The target is a LAGLIDADG homing endonuclease domain-containing protein from an unclassified Nitrososphaerota: MLEVNKKIQPGFFCDKSILENGIEFIGFINKLGRMEGAIFNSDINLTGERKEMYMMQLRLQSSMQDDFDSELGPVSYNVTERGKSKFVSIVNFPYIVLAIMKKSKNHIAAIGKIKTAIRNFPNFNRETTVKESDLV

The starting design is a 91-residue minibinder: GEVKRALASFDTSGLSPEELREFLRPFLLALLSRKAARLKRAGAENIDEELEEFFEEFLEVVRELFEEKGYDESEAIEELEEIFREFMRRR

Backbone model:
Amino acid sequence: MLEVNKKIQPGFFCDKSILENGIEFIGFINKLGRMEGAIFNSDINLTGERKEMYMMQLRLQSSMQDDFDSELGPVSYNVTERGKSKFVSIVNFPYIVLAIMKKSKNHIAAIGKIKTAIRNFPNFNRETTVKESDLV
Amino acid sequence: GEVKRALASFDTSGLSPEELREFLRPFLLALLSRKAARLKRAGAENIDEELEEFFEEFLEVVRELFEEKGYDESEAIEELEEIFREFMRRR
């Protein structure tokens, strides 16, 4: 294995089985507020400029919340309940994971499954890989 | 100000001029939308003037950012001005 520190696009890891149980959309918002990948049965009902604006707003919200980490601890997730669905933003460095699900879905259980799926895809993790010069 | 604080939460150090322009477009729109909503909730009568002042602050921050990186800001400023005009027209 000679390819080290190469990033894998988030969309390549997704097993569509995670969309079972009423999760309609999972997308990954990078540190610059851009969606890098998504899997879904129903795409988010936003297009073009409006979609880009929404993704950036989620990243900005997360950044503002981080200002209080020393006092209140880090944010794990946010849940926004809308007319027909719940919008869950999960903090999973370096991404914010946007999950959209039915209002009746247990979001705590869904978040757990999503985090487990991400953890079990080893190429998704940020390259905090330490390059060690152990060859001496 | 508010624009500089928001920008500081992002690491733009590795971005090319094109990537920086691609970042700044949704960044401006998100900030404008939030500012407009706050002004409307507050019952401000001078929303257009406040948004214009906010946009001028945004452009000053962009000029500083491009100067710091050694990039020519002309294309970015032109694009951002067009985005602002369209935002104000559709508002």
């Amino acid at each position: 294995m000679l390819e080290v520190n190469k990033k894998i696009q988030p969309g390549f890891f997704c097993d569509k089985s995670i969309l079972e149980n009423g999760i309609e959309f999972i997308g990954f918002i990078n540190k610059l507020g851009r969606m890098e990948g998504a899997i879904f049965n129903s795409d988010i009902n936003l297009t073009g400029e409006r979609k880009e604006m929404y993704m950036m707003q989620l990243r900005l919200q997360s950044s503002m919340q981080d200002d209080f980490d020393s006092e209140l601890g880090p944010v794990s997730y946010n849940v926004t309940e809308r007319g027909k669905s719940k919008f869950v933003s999960i903090v999973n460095f370096p991404y914010i994971v946007l999950a959209i699900m039915k209002k009746s879905k247990n979001h705590i259980a869904a978040i757990g499954k999503i985090k487990t799926a991400i953890r079990n895809f080893p190429n998704f993790n940020r390259e905090t890989t330490v390059k060690e010069s152990d060859l001496v | 100000g508010e624009v500089k604080r928001a920008l500081a939460s992002f690491d733009t150090s590795g971005l090319s001029p094109e990537e920086l322009r691609e970042f700044l477009r949704p960044f401006l729109l998100a900030l404008l939308s939030r500012k407009a909503a706050r002004l409307k909730r507050a019952g401000a009568e001078n929303i257009d003037e406040e948004l214009e002042e906010f946009f001028e602050e945004f452009l000053e921050v962009v000029r500083e950012l491009f100067e710091e990186k050694g990039y020519d800001e002309s294309e970015a400023i032109e694009e951002l001005e067009e985005i602002f005009r369209e935002f104000m027209r559709r508002r």

The site is a helical stretch of the target, including Glu49, Glu52, Met53, Met56, Arg59 and Leu60, beside a loop bearing Lys31, Leu32 and Arg34. The binder meets it with helix 2 and the preceding loop. All structures and effects here are computed, not measured. Each trial mutates the best binder so far, the incumbent.

## Trial 1: position 83

Ile83→Asp alters a helix 4 residue with no steady target contact. Predicted binding stays put. Aspartate makes no contact either, and small shifts elsewhere apparently amount to little.

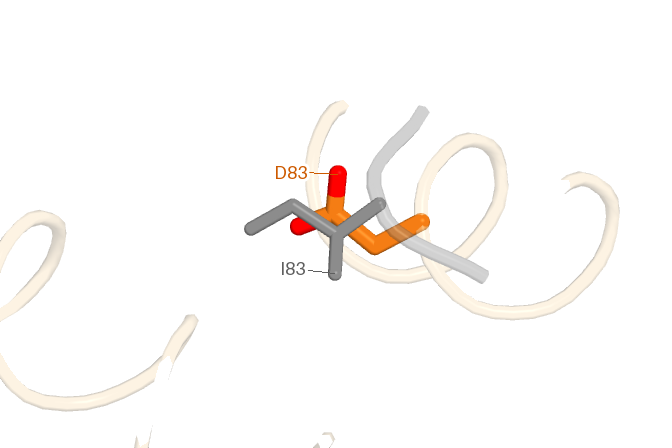
Ile83→Asp, with no target residue near enough to draw; close-ups show old side chains gray, new ones orange and target residues blue. In every panel, a dashed line is a polar contact in that particular model; the text counts only contacts that most of the models share.

## Trial 2: positions 25 and 31

Arg25→Lys changes a salt-bridge partner of target Glu52, while Leu31→Phe enlarges a residue that only grazes target Leu60. Swapped into the incumbent, the pair severely impairs predicted binding, leaving no reliable pose. Lysine's shorter reach or phenylalanine's bulk could be responsible.

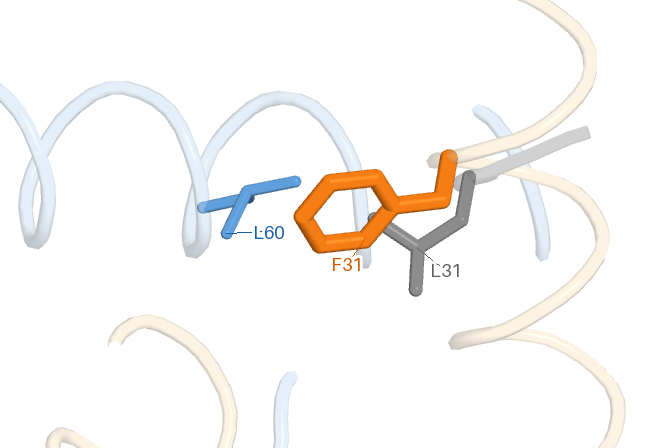
Leu31→Phe beside target Leu60.

## Trial 3: positions 10 and 30

Phe10→Leu shrinks a loop residue resting on target Lys31, Leu32, Met56, Arg59 and Leu60; Ala30→Asp puts a charge where alanine meets target Met56. For predicted binding, this is highly detrimental, and the placement becomes uncertain. Either change could plausibly spoil the hydrophobic packing.

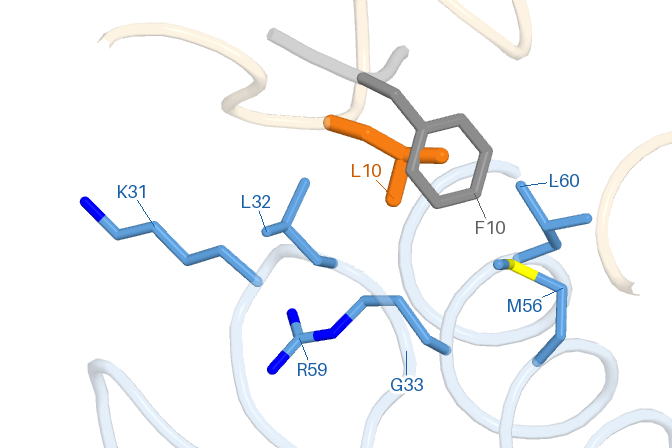
Phe10→Leu among target Lys31, Leu32, Gly33, Met56, Arg59 and Leu60.

## Trial 4: positions 26 and 55

Pro26→Val replaces a helix 2 residue lying against target Glu52 and Met56, and Phe55→Leu a helix 3 residue with no steady contact. Predicted binding goes up, making this the incumbent.

Val26 keeps proline's partners, and Leu55 stays off the interface. Binder Asp11 gains a backbone hydrogen bond with target Lys31 and binder Phe10 reaches target Gly33, while binder Glu22 loses its salt bridge to target Arg34. Those gains also appear in trial 1, so the contacts don't explain the improvement.

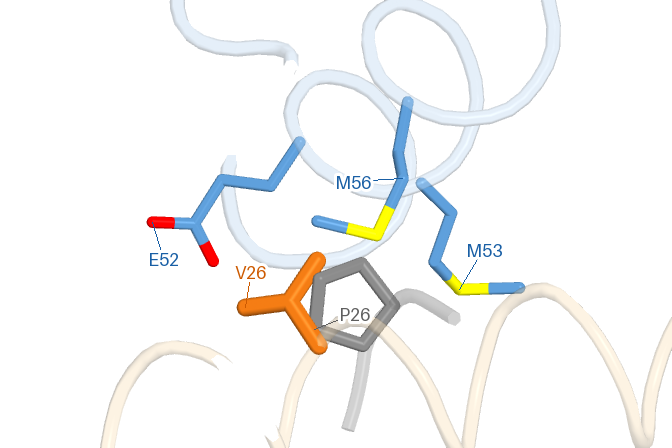
Pro26→Val against target Glu52, Met53 and Met56.

## Trial 5: position 9

Ser9→Asp changes a helix 1 residue that now hydrogen-bonds to target Ser63. The mutation leaves predicted binding essentially unaltered. Aspartate simply leans on Ser63, and binder Asp11 lets go of target Lys31, suggesting that neither hydrogen bond is essential.

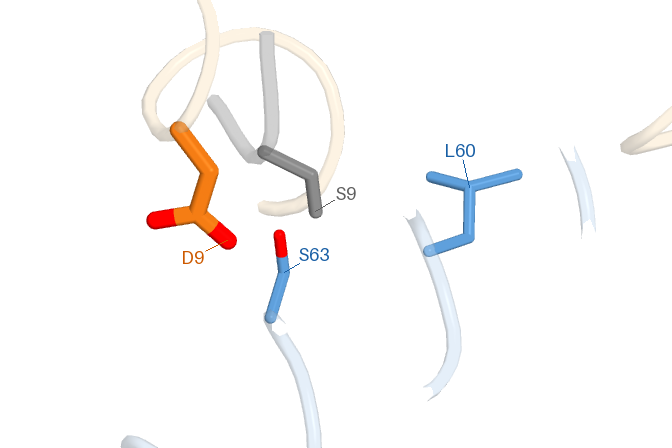
Ser9→Asp near target Leu60 and Ser63.

## Trial 6: positions 19 and 26

Glu19→Phe replaces a residue just brushing target Arg34, and Val26→Ala trims the side chain against target Glu52 and Met56. The combination is computed to be very harmful, with no dependable pose. Alanine may leave Met56 poorly covered, or an aromatic ring may suit the polar edge badly.

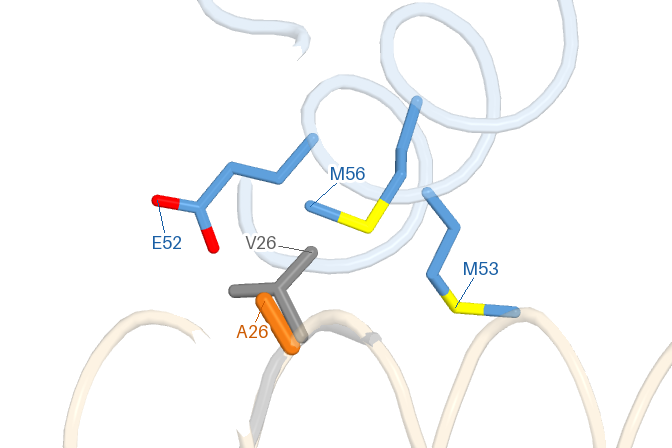
Val26→Ala laid onto the incumbent's pose, with target Glu52, Met53 and Met56.

## Trial 7: positions 5 and 26

Arg5→Glu reverses a helix 1 charge with no steady target partner; Val26→Leu lengthens the residue on target Glu52 and Met56. Predicted binding falls sharply. Leu26 keeps Glu52 but loses Met56, and binder Asp11 releases target Lys31. Leucine may fit this spot poorly, though Glu5, still without contacts, cannot be excluded.

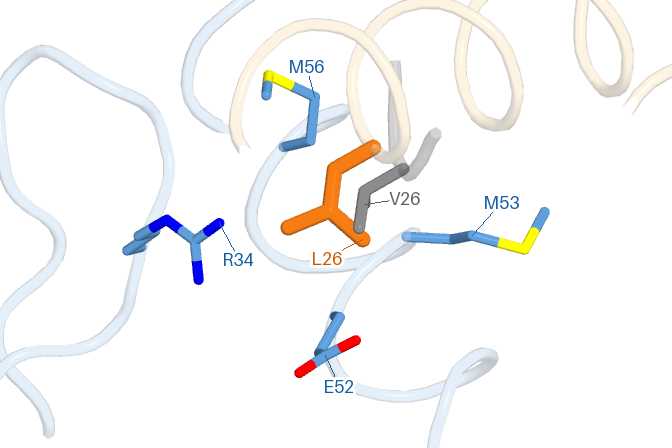
Val26→Leu with target Arg34, Glu52, Met53 and Met56.

## Trial 8: positions 10 and 30

Phe10→Leu returns, now with Ala30→Gln. In the incumbent, Phe10 touches target Leu32, Gly33, Met56, Arg59 and Leu60, while Ala30 sits on target Met56 and makes a backbone hydrogen bond to Gln57. Together the mutations impair predicted binding.

Leu10 holds the target helix but no longer reaches Leu32 or Gly33, and Gln30 leaves Met56 to rest on Gln57. Both losses could matter. Since only residue 30 and the earlier accepted changes distinguish this from trial 3, glutamine may be less disruptive there than aspartate.

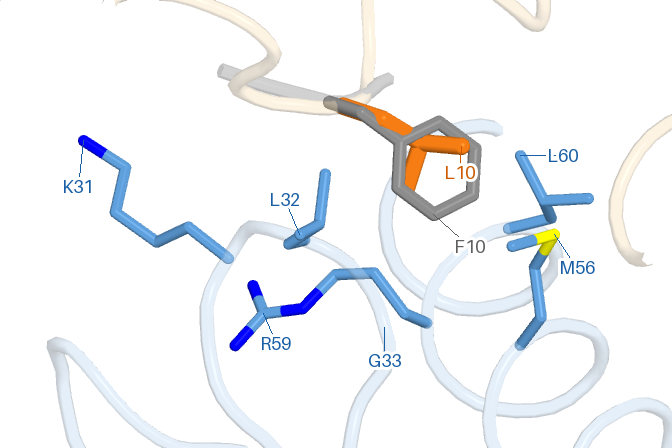
Phe10→Leu amid target Lys31, Leu32, Gly33, Met56, Arg59 and Leu60.

## Trial 9: position 23

Phe23→Pro replaces a helix 2 ring spanning target Leu32 and Met56. For modelled binding, this is severely detrimental, and no convincing pose remains. Proline probably forfeits that hydrophobic cover and may also distort the helix.

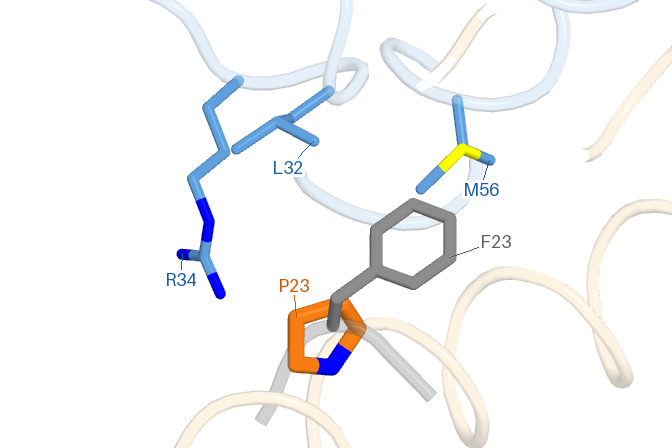
Phe23→Pro near target Leu32, Arg34 and Met56.

## Trial 10: positions 22 and 30

Glu22→Arg reverses a negative charge now close to target Glu52, and Ala30→Pro changes the residue on target Met56 and Gln57. Predicted binding drops steeply, without a trustworthy pose. A mid-helix proline is the natural suspect, although Arg22 could also be repelled by target Arg34.

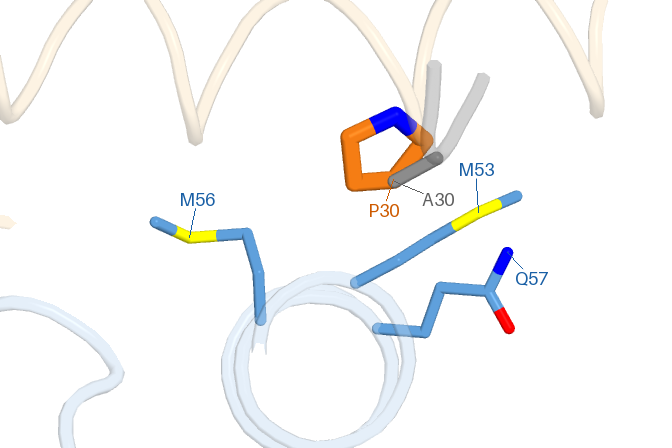
Ala30→Pro beside target Met53, Met56 and Gln57.

## Trial 11: positions 11 and 23

Asp11→Ser alters the loop residue paired with target Lys31, and Phe23→Ile the ring on target Leu32 and Met56. These changes greatly weaken predicted binding and leave the pose unresolved. As in trial 9, losing the ring may matter, even with a hydrophobic replacement, but Ser11 could contribute.

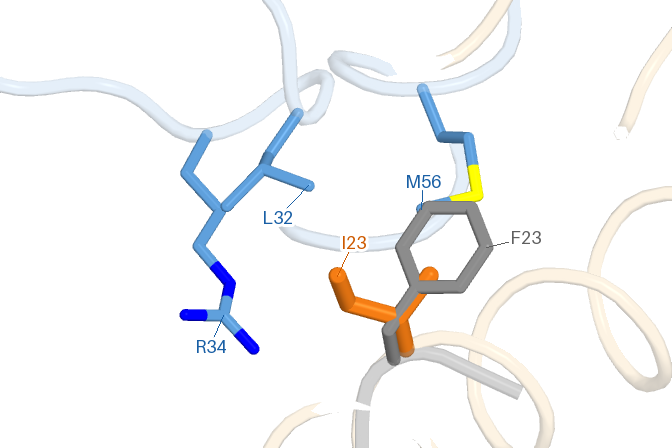
Phe23→Ile laid onto the incumbent's pose, with target Leu32, Arg34 and Met56.

## Trial 12: positions 15 and 90

Leu15→Ile reshapes a loop residue touching target Leu32; Arg90→Glu reverses a helix 4 charge now salt-bridged to target Glu49. For predicted binding, the pair is about neutral. Ile15 keeps Leu32, while Glu90 makes no steady contact, so that bridge looks dispensable here.

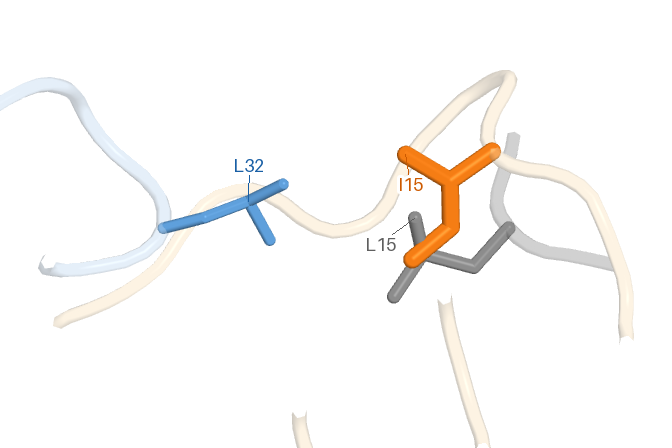
Leu15→Ile against target Leu32.

## Trial 13: positions 11 and 25

Asp11→Leu changes the partner of target Lys31, and Arg25→Ile replaces a residue now bridging target Glu49 and Glu52. Expected binding goes far down, with no credible pose. Isoleucine cannot pair with those carboxylates, a plausible cause, though the loop mutation clouds the attribution.

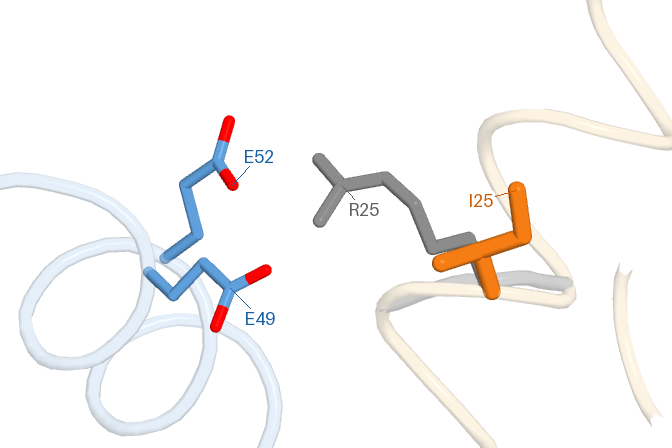
Arg25→Ile laid onto the incumbent's pose, with target Glu49 and Glu52.

## Trial 14: position 9

Ser9→Arg lengthens the side chain hydrogen-bonded to target Ser63. The mutation boosts predicted binding and is carried forward.

Arg9 hydrogen-bonds to the side chain and backbone of Ser63, lies along target Met64 and forms a salt bridge with target Asp67. Length and positive charge probably extend the interface in a way serine and aspartate cannot. The gain comes despite binder Asp11 losing target Lys31.

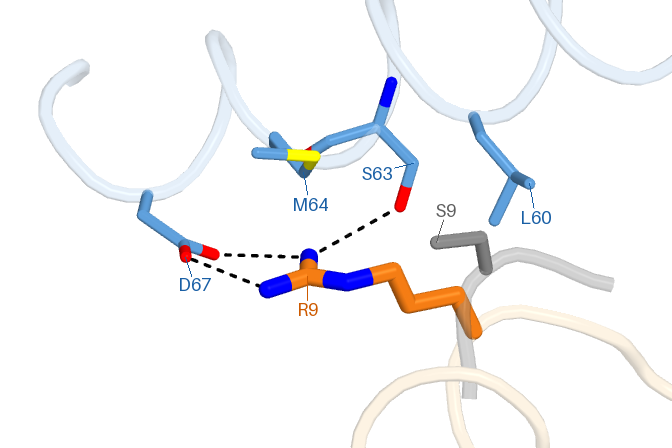
Ser9→Arg with target Leu60, Ser63, Met64 and Asp67.

## Trial 15: position 10

Phe10→Asn replaces the ring on target Leu32, Met56, Arg59 and Leu60. This is strongly detrimental to predicted binding, and the binder has no well-defined placement. A small polar amide presumably cannot fill this largely hydrophobic patch, and here no second mutation shares the blame.

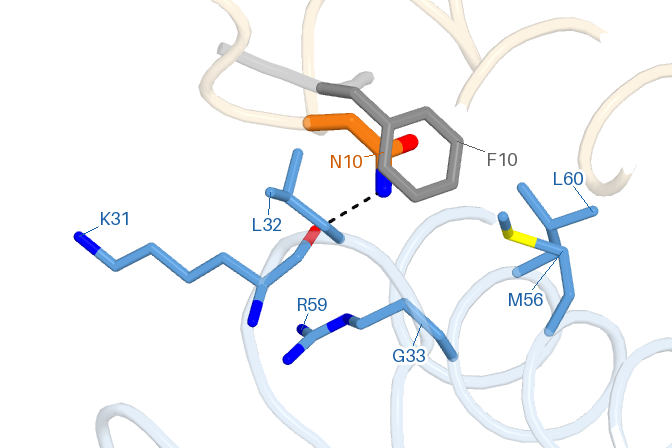
Phe10→Asn among target Lys31, Leu32, Gly33, Met56, Arg59 and Leu60.

## Trial 16: positions 26 and 86

Val26→Pro restores the original residue against target Glu52 and Met56, and Glu86→Arg reverses a helix 4 charge with no steady contact. Predicted binding rises, giving a new incumbent.

Pro26 keeps valine's partners, while Arg86 forms a salt bridge with target Glu49. Binder Ser33 packs on target Met53, and binder Glu22 is no longer near target Glu52, though binder Ala30 loses its hydrogen bond to target Gln57. The new bridge is an attractive explanation, but neither mutation is tested alone.

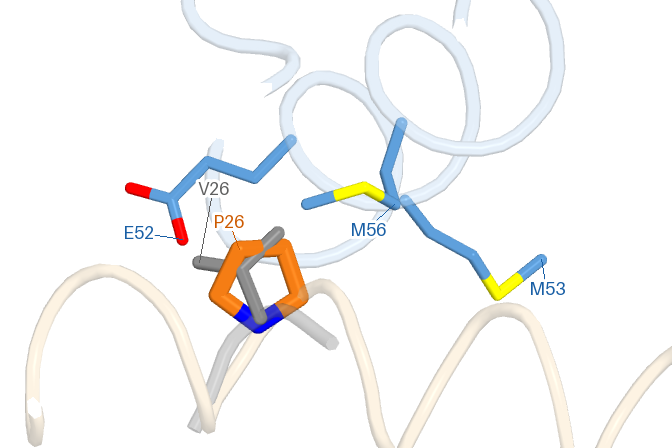
Val26→Pro against target Glu52, Met53 and Met56.

## What the target wants

The best design carries Ser9→Arg, Phe55→Leu and Glu86→Arg, and is confidently modelled to bind far better than the start: GEVKRALARFDTSGLSPEELREFLRPFLLALLSRKAARLKRAGAENIDEELEEFLEEFLEVVRELFEEKGYDESEAIEELEEIFRRFMRRR

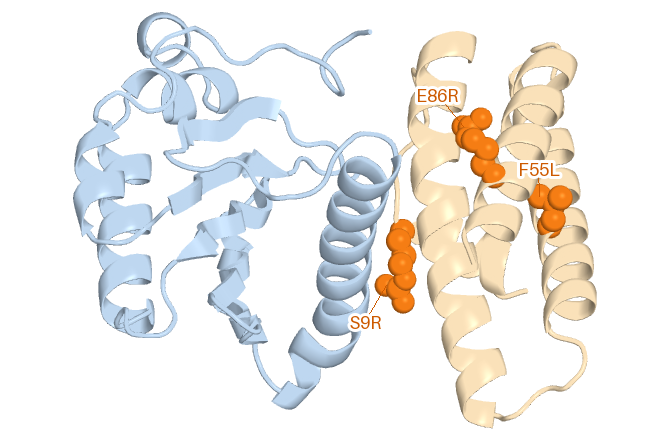
The final complex, target pale blue and binder pale orange, with side chains that differ from the start as orange spheres.

The predictions favor a hydrophobic center over target Leu32, Met56 and Leu60, carried by binder Phe10 and Phe23 and supported by Phe27 and by leucine or isoleucine at 15. Compact residues suit the close approach to target Met56: proline or valine at 26, and alanine at 30. Binder Leu29 and Ser33 cover target Met53.

Around that center, they favor arginines facing the target's acids: at binder position 9 for Asp67, 25 for Glu52 and 86 for Glu49, with Arg90 apparently optional. They argue against giving up the ring at 10 or 23 and, less certainly because those mutations come paired, against replacing Arg25, putting alanine or leucine at 26, or putting a polar residue or proline at 30.